Nanobody mutations against a DUF1801 domain-containing protein

The target is a DUF1801 domain-containing protein from the Bacteroidota/Chlorobiota group.

Target sequence: MNYSKAVSDYINFAPSDQFEILETLRKLIHTNVKNVSEAIKWNMPVFSNPKNFCYLQSTKNHVTLGFYNPERINDSANLLEGTGKVMKHVKIKSKDEINTELFSKWLKIVSS

Starting nanobody, numbered sequentially along the chain: EVQLVESGGGLVQAGGSLRLSCVASGITSGLEFMAWYRQPPGNERDWVATIDDEGTVYADSVKGRFTVSRDNAKNTLYLQMNSLEPEDTATYYCWDEFREIWGQGTLVTVSS

The predicted pose of the binder on its target:
């Protein structure tokens, strides 16, 4: 896995209750997408292959997992939030809220 | 506190051109992931274009006629609109994708 120091530092500086969420999501991204590049952009981790396909954001109350090209996702349960056309996101407040199977599917769709 | 203010709207004849500006205040990191939307009278707000670090993506209805640019030194986003049609009549809004902030809008009226 091609982990950058900048993203590792971002995750290490995050609130302790968000560290496991961020590390779990980062691992999920690298596991489901080949040849992932990561960098800090806009003061948050952004993941690309070779175009940007998702991001992670630590906020005061939650972690955001954001997806580019959300129109490619069949979100039948209407879980994606946001008013933007180009990006939608989910908010994650605890490790239990990480839907590994669903998020793996979405990551493969937006990165292909 | 971040605020977005659009300007440059007005009445223009079909076939004409207009340049809209969106000035951001209260930011320190520049205009990195921004969009233009428009709301035709009596209709929902429609996506026009998005600009990020990888370039600009346009709605099919405006490709070749509209151009987005930005000047991060002035914290200003631009929309150059050429070959305007009556169907382009709308209130135009800028949108900051990550901050999820709308501007107040600027009205463009294209007369036949």
């Amino acid at each position: 896995m091609n982990y950058s120091k900048a993203v590792s530092d971002y995750i290490n500086f995050a609130p302790s209750d968000q560290f496991e969420i961020l590390e779990t999501l980062r691992k999920l991204i690298h596991t489901n997408v080949k040849n992932v590049s990561e960098a800090i952009k806009w003061n948050m981790p952004v993941f690309s292959n070779p175009k940007n396909f998702c991001y992670l954001q630590s906020t005061k109350n939650h972690v955001t997992l954001g997806f580019y090209n959300p129109e490619r996702i069949n979100d039948s349960a209407n879980l994606l939030e946001g008013t933007g056309k180009v990006m939608k996101h989910v908010k994650i407040k605890s490790k239990d809220e990480i839907n590994t199977e669903l998020f793996s599917k979405w990551l493969k769709i937006v990165s292909s | 506190e971040v605020q977005l203010v659009e300007s440059g709207g007005g009445l223009v004849q079909a076939g004409g051109s207009l340049r809209l500006s969106c000035v951001a205040s209260g930011i320190t990191s520049g205009l990195e992931f921004m969009a233009w939307y428009r709301q035709p009278p009596g209709n929902e707000r429609d996506w026009v274009a998005t600009i990020d670090d990888e370039g600009t993506v346009y709605a099919d209805s405006v490709k070749g006629r509209f151009t987005v640019s930005r000047d991060n030194a002035k914290n200003t986003l631009y929309l150059q609109m050429n070959s305007l049609e009556p169907e382009d009549t709308a209130t135009y809004y800028c949108w900051d994708e990550f901050r999820e902030i709308w501007g107040q809008g600027t009205l463009v009226t294209v007369s036949s």

All structures and outcomes here are computed, so every statement about binding is a prediction rather than a measurement.

1. What does E32M/T50Y/W95H do to the starting binder? E32 in CDR1 hydrogen-bonds to and rests against target W42, T50 in CDR2 contacts target V86, and W95 in CDR3 lies against target T83. The combination is expected to enhance affinity and becomes the working design. M32 stays against W42, Y50 covers V86, and H95 only grazes target T83 and G84. Methionine and tyrosine may suit their nonpolar partners, though this design cannot separate the three contributions.

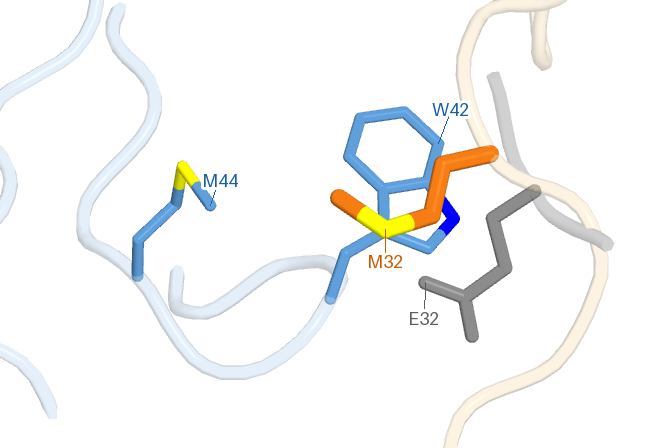
E32M beside target W42 and M44, with the old side chain gray, the new one orange and target residues blue, as in all close-ups. In every panel, a dashed line is a polar contact in that particular model; the discussion ignores those that don't recur across predictions.

2. How does F33R/D53F fare? Binder F33 in CDR1 sits against target Y68, V86 and M87, while D53 in CDR2 forms a salt bridge with target K41, hydrogen-bonds to N52 and touches W42. This design is far less likely to bind, by the model, and cannot be placed reliably on the target. Putting a charge in a hydrophobic patch and removing one beside a lysine could both be costly.

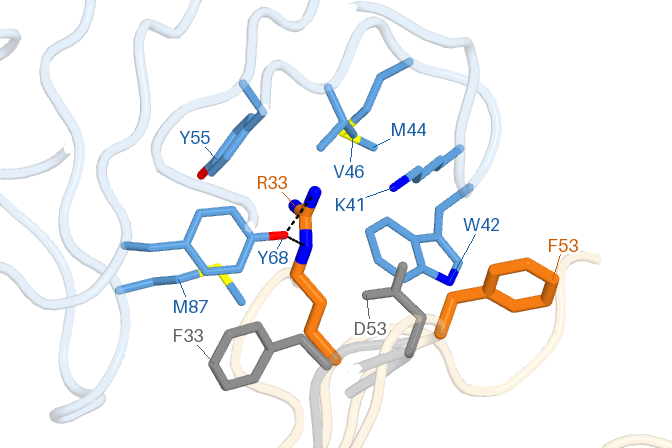
F33R/D53F with target K41, W42, M44, V46, Y55, Y68 and M87.

3. What about L31Q/F33M in CDR1? Binder L31 only brushes target W42, and F33 contacts target Y68, V86 and M87. The pair is computed to be favorable and becomes the working design. Q31 remains peripheral, while M33 lies against W42 and M87, probably preserving the patch's hydrophobic character. In the binder's framework, Y37 gains a hydrogen bond to the target V86 backbone and E44 a salt bridge with target K85.

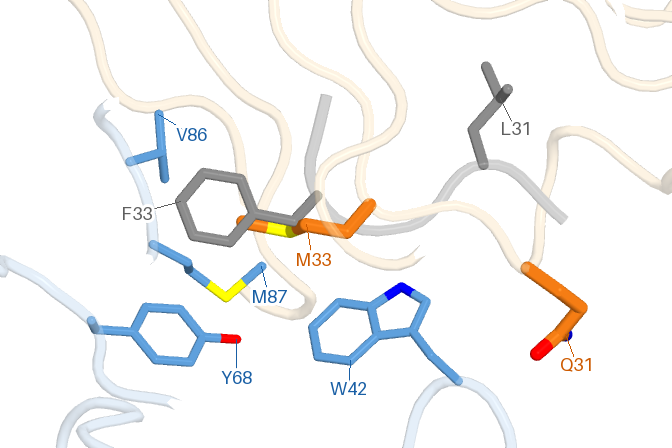
L31Q/F33M near target W42, Y68, V86 and M87.

4. What follows from D53N/H95Y? Binder D53 pairs with target K41 and also contacts W42 and N52, whereas H95 lightly touches target T83 and G84. The mutations are expected to reduce affinity sharply, and no dependable complex emerges. Asparagine keeps aspartate's shape but cannot form a salt bridge, and tyrosine may be too large at 95. Either could be responsible.

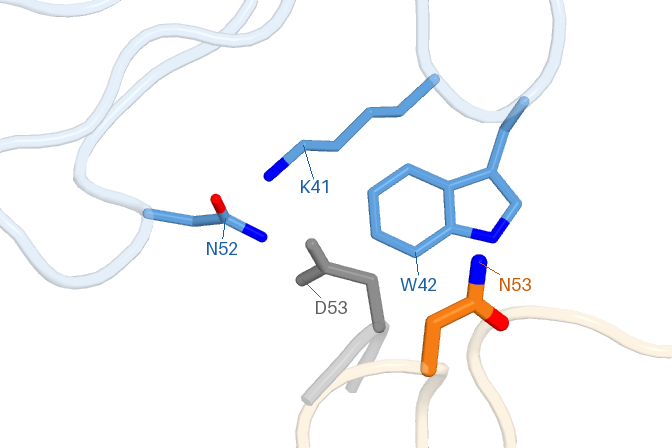
D53N with target K41, W42 and N52.

5. What happens when M33F restores the original ring? Binder M33 rests against target W42 and M87. With phenylalanine, the nanobody is more likely to bind, by the model, and this becomes the working design. F33 reaches target V86 as well, suggesting that the ring fills the patch better, and the backbone of binder M32 gains a hydrogen bond to W42. Only L31Q separates this sequence from design 1, so glutamine accounts for the gain between them, although its faint contacts do not explain why.

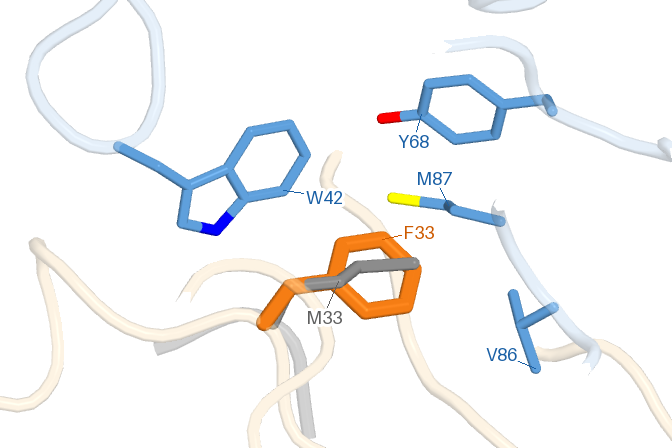
M33F among target W42, Y68, V86 and M87.

6. How does the interface respond to Q31N/Y50E/D52E? Binder Q31 skims target W42 and N43, Y50 covers target V86, and D52 in CDR2 leans on W42. The set is computed to be strongly unfavorable. The new residues keep the same partners, but binder Y37 loses its bond to V86, W47 its contact with V86, and E44 its salt bridge with target K85. A charged glutamate against valine is a plausible cause, though it is not tested alone.

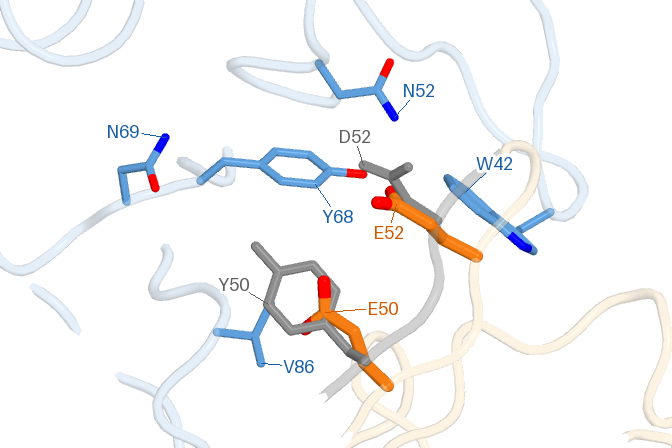
Y50E/D52E with target W42, N52, Y68, N69 and V86.

7. What is the effect of G30V/Y50H/F98V? Binder G30 in CDR1 grazes target W42, Y50 contacts target V86, and F98 in CDR3 nestles among target W42, M44, Y55 and M87. Together the mutations are expected to reduce affinity. V30 makes no lasting contact, while H50 and V98 keep their partners, perhaps burying less surface because they are smaller. The binder's M32–W42, Y37–V86 and E44–K85 polar links to the target also disappear.

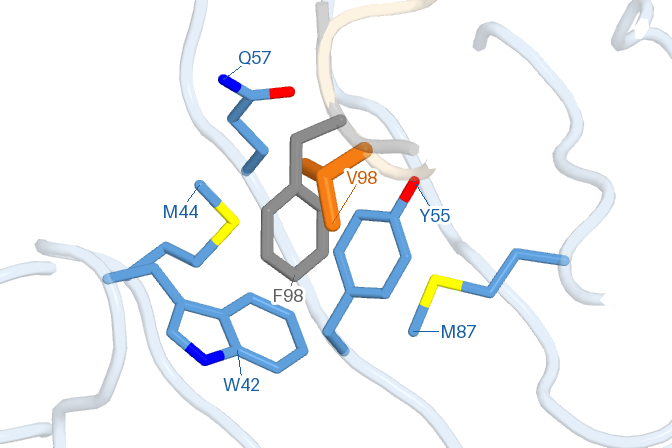
F98V with target W42, M44, Y55, Q57 and M87.

8. Where does F33T/D53A/E97F lead? Binder F33 touches target W42, V86 and M87, D53 engages target K41 and N52, and E97 in CDR3 lies against V86 and hydrogen-bonds to the backbone of V86 and M87. The result is much less likely to bind, by the model, which finds no trustworthy arrangement. The mutations remove a ring, a charge partner and a hydrogen-bonding side chain at once, so the cause cannot be narrowed down.

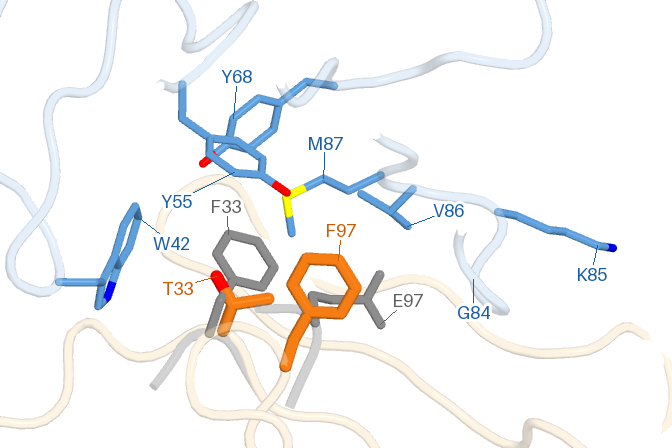
F33T/E97F with target W42, Y55, Y68, G84, K85, V86 and M87.

9. What does Y50S do on its own? The binder's tyrosine lies against target V86. Serine is computed to be highly unfavorable. It makes no persistent target contact, and the same M32, Y37 and E44 links lost in design 7 go too. Serine is probably too short to cover the valine, and the ring may also help seat the surrounding interface.

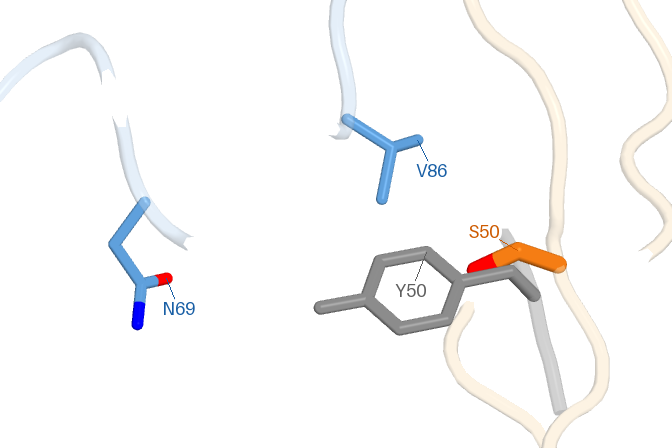
Y50S near target N69 and V86.

10. And Y50N? This again replaces the binder ring that covers target V86. The mutation is expected to reduce affinity, though less severely than serine. N50 just reaches V86, and binder Y37 loses its hydrogen bond to that residue, while D46 takes over from E44 in pairing with target K85. A small polar amide seems a poor substitute for a broad aromatic face.

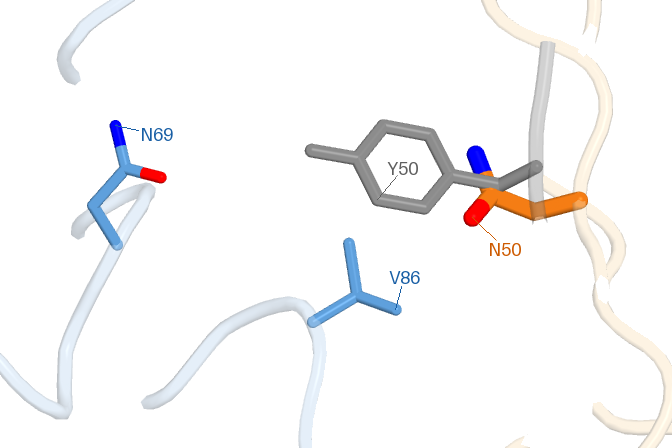
Y50N near target N69 and V86.

11. What comes of returning to tryptophan with H95W? In the working design, binder H95 hydrogen-bonds to target T83. The reversion makes the nanobody far less likely to bind, by the model. W95 presses against target T83 and G84 without that bond, and binder E100 loses contact with target G82. This loop appears to prefer a compact polar ring, which suggests that W95H contributed in design 1.

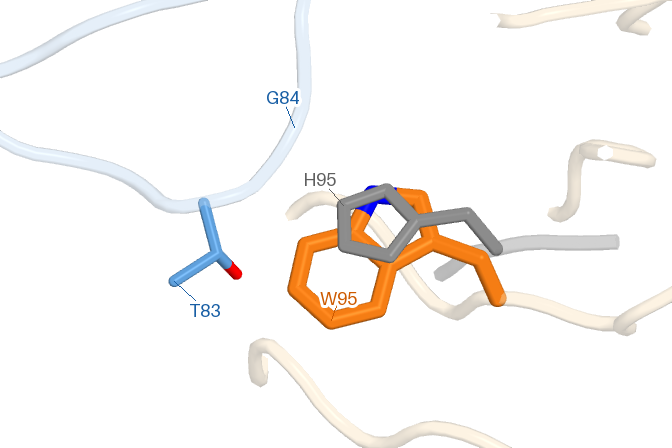
H95W beside target T83 and G84.

12. How does Q31M/E97I/E100S turn out? Binder Q31 brushes target W42 and N43, E97 bonds to the target backbone at V86 and M87, and E100 in CDR3 touches target G82 and bonds to the T83 backbone. A large loss of affinity is expected, and the binder's position becomes uncertain. Isoleucine's side chain cannot hydrogen-bond and serine has little reach, so the hold on this loop may fail, although Q31M could also contribute.

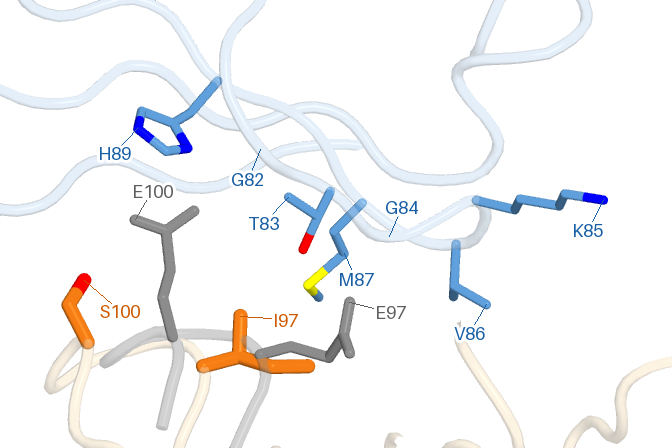
E97I/E100S along target G82, T83, G84, K85, V86, M87 and H89.

13. What does the model make of G30W/D52K/D53W? Binder G30 grazes target W42, D52 rests on it, and D53 engages target K41 and N52. The combination is computed to be very unfavorable, with no credible placement. Losing both aspartates and adding a lysine near target K41 may turn attraction into repulsion, and the tryptophans could crowd the site.

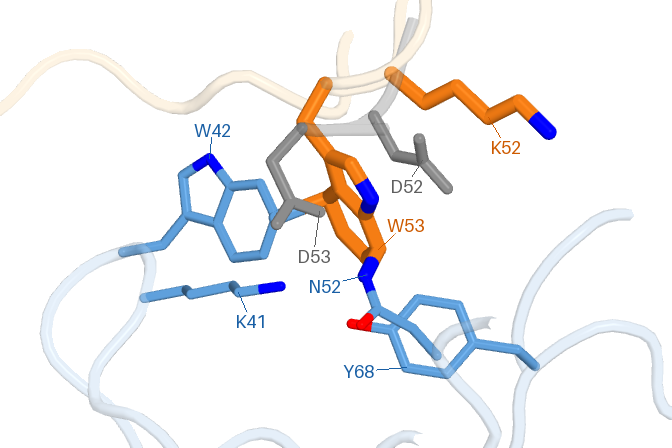
D52K/D53W with target K41, W42, N52 and Y68.

14. What changes with A35S/Y50R/D52Q? Binder A35 in CDR1 is at the fringe of target V86, Y50 lies against that valine, and D52 contacts target W42. This design is much less likely to bind, by the model, and its binding geometry is unresolved. Replacing the ring with a charged arginine fits the other losses at position 50, but the accompanying mutations may share the cost.

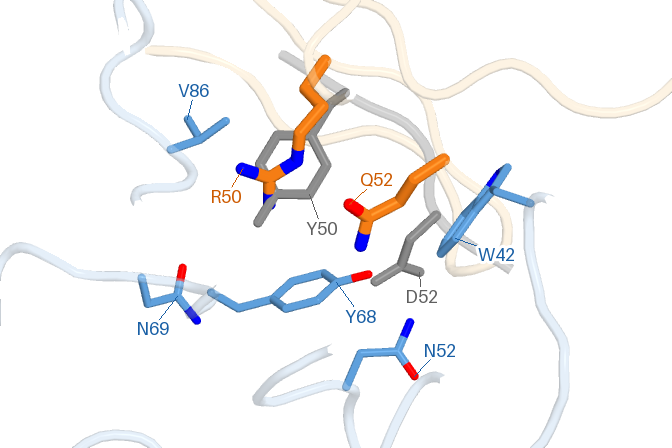
Y50R/D52Q with target W42, N52, Y68, N69 and V86.

15. Does G30S make a difference? Binder G30 has only a glancing contact with target W42. The mutation is computed to be roughly neutral, and the working design keeps glycine. S30 touches W42 just as lightly, so this edge position probably has room for a small side chain but gains little from it.

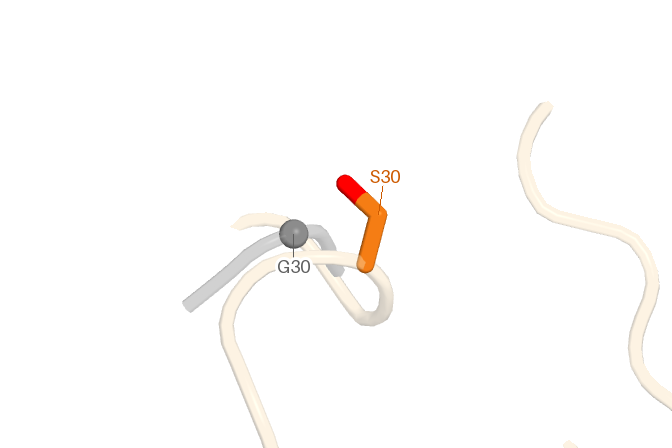
G30S, with no target residue close enough to be drawn.

16. How does Q31L/H95W/E97D compare? Binder Q31 skims target W42 and N43, H95 bonds to target T83, and E97 bonds to the target backbone at V86 and M87. The set is expected to reduce affinity greatly and yields no reliable complex. H95W is already costly alone, and Q31L undoes an earlier gain. Aspartate may be too short to reach the backbone, but its own effect is hidden.

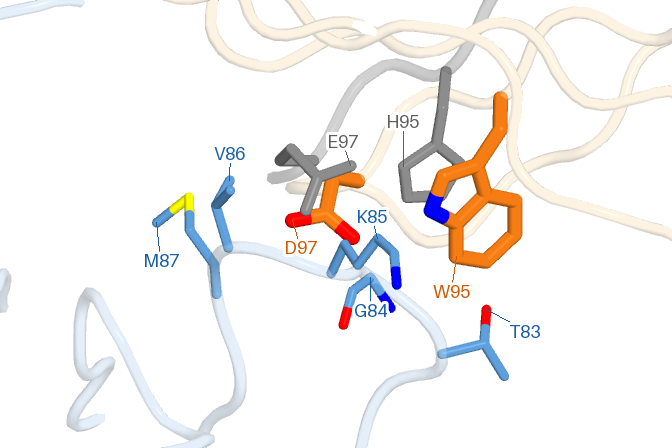
H95W/E97D with target T83, G84, K85, V86 and M87.

17. What results from restoring two starting residues with Q31L/Y50T? Binder Q31 lightly contacts target W42 and N43, and Y50 covers target V86. The pair is computed to be strongly unfavorable. L31 keeps no stable contact and T50 hardly reaches V86. Binder F33 parts from W42, and M32 and Y37 lose their hydrogen bonds to W42 and V86. Threonine probably leaves the valine poorly covered, though leucine may add to the loss.

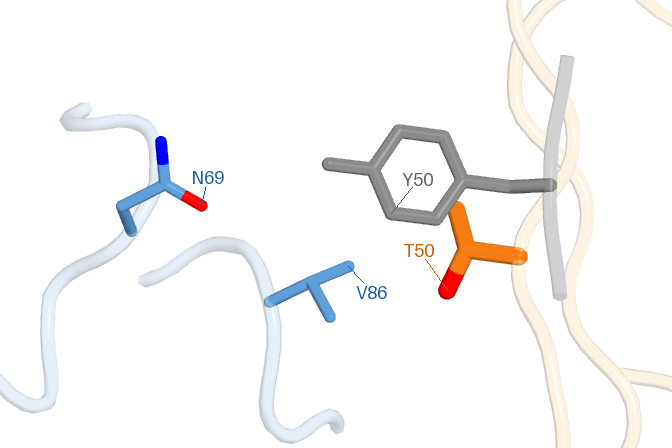
Y50T near target N69 and V86.

The best overall is design 5, which carries L31Q/E32M/T50Y/W95H. It is far more likely to bind than the starting nanobody, by the model, and its interface is predicted with confidence.

Final sequence: EVQLVESGGGLVQAGGSLRLSCVASGITSGQMFMAWYRQPPGNERDWVAYIDDEGTVYADSVKGRFTVSRDNAKNTLYLQMNSLEPEDTATYYCHDEFREIWGQGTLVTVSS

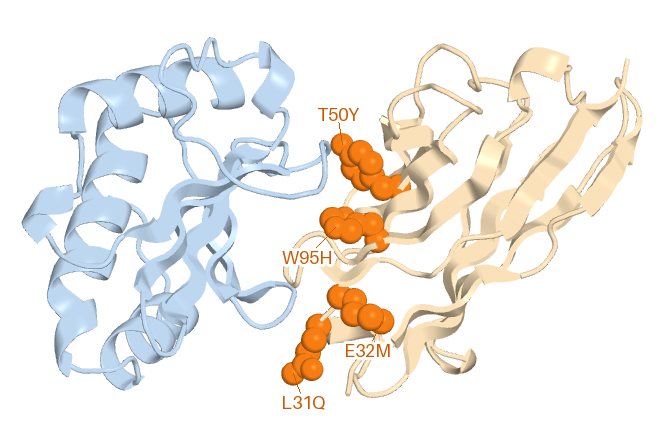
The whole final complex, with the target pale blue, the binder pale orange and side chains that differ from the start as orange spheres.

What does this target want from a binder? The predictions favor aromatic cover for its hydrophobic surface: binder F33 against target W42, V86 and M87, Y50 over V86, and F98 among W42, M44, Y55 and M87. Single mutations support the choices at 33 and 50, while the case for F98 rests on its contacts and one combined design.

Around this core, the predictions favor polar partners for the target loop from G82 to M87. Binder H95 bonds to T83, E97 and E100 reach the loop's backbone, and framework Y37 and E44 hold the region around K85. Elsewhere, binder D53 supplies a negative charge for target K41. Every design that replaces D53, E97 or E100 fares much worse, though always alongside other mutations. At the edge, binder position 31 prefers glutamine to leucine, and position 30 accepts glycine or serine.

The predictions argue against small polar residues at binder position 50 and tryptophan at 95. More tentatively, they discourage charges at 33 or 50 and removal of the acidic side chains that face target K41 and the loop backbone.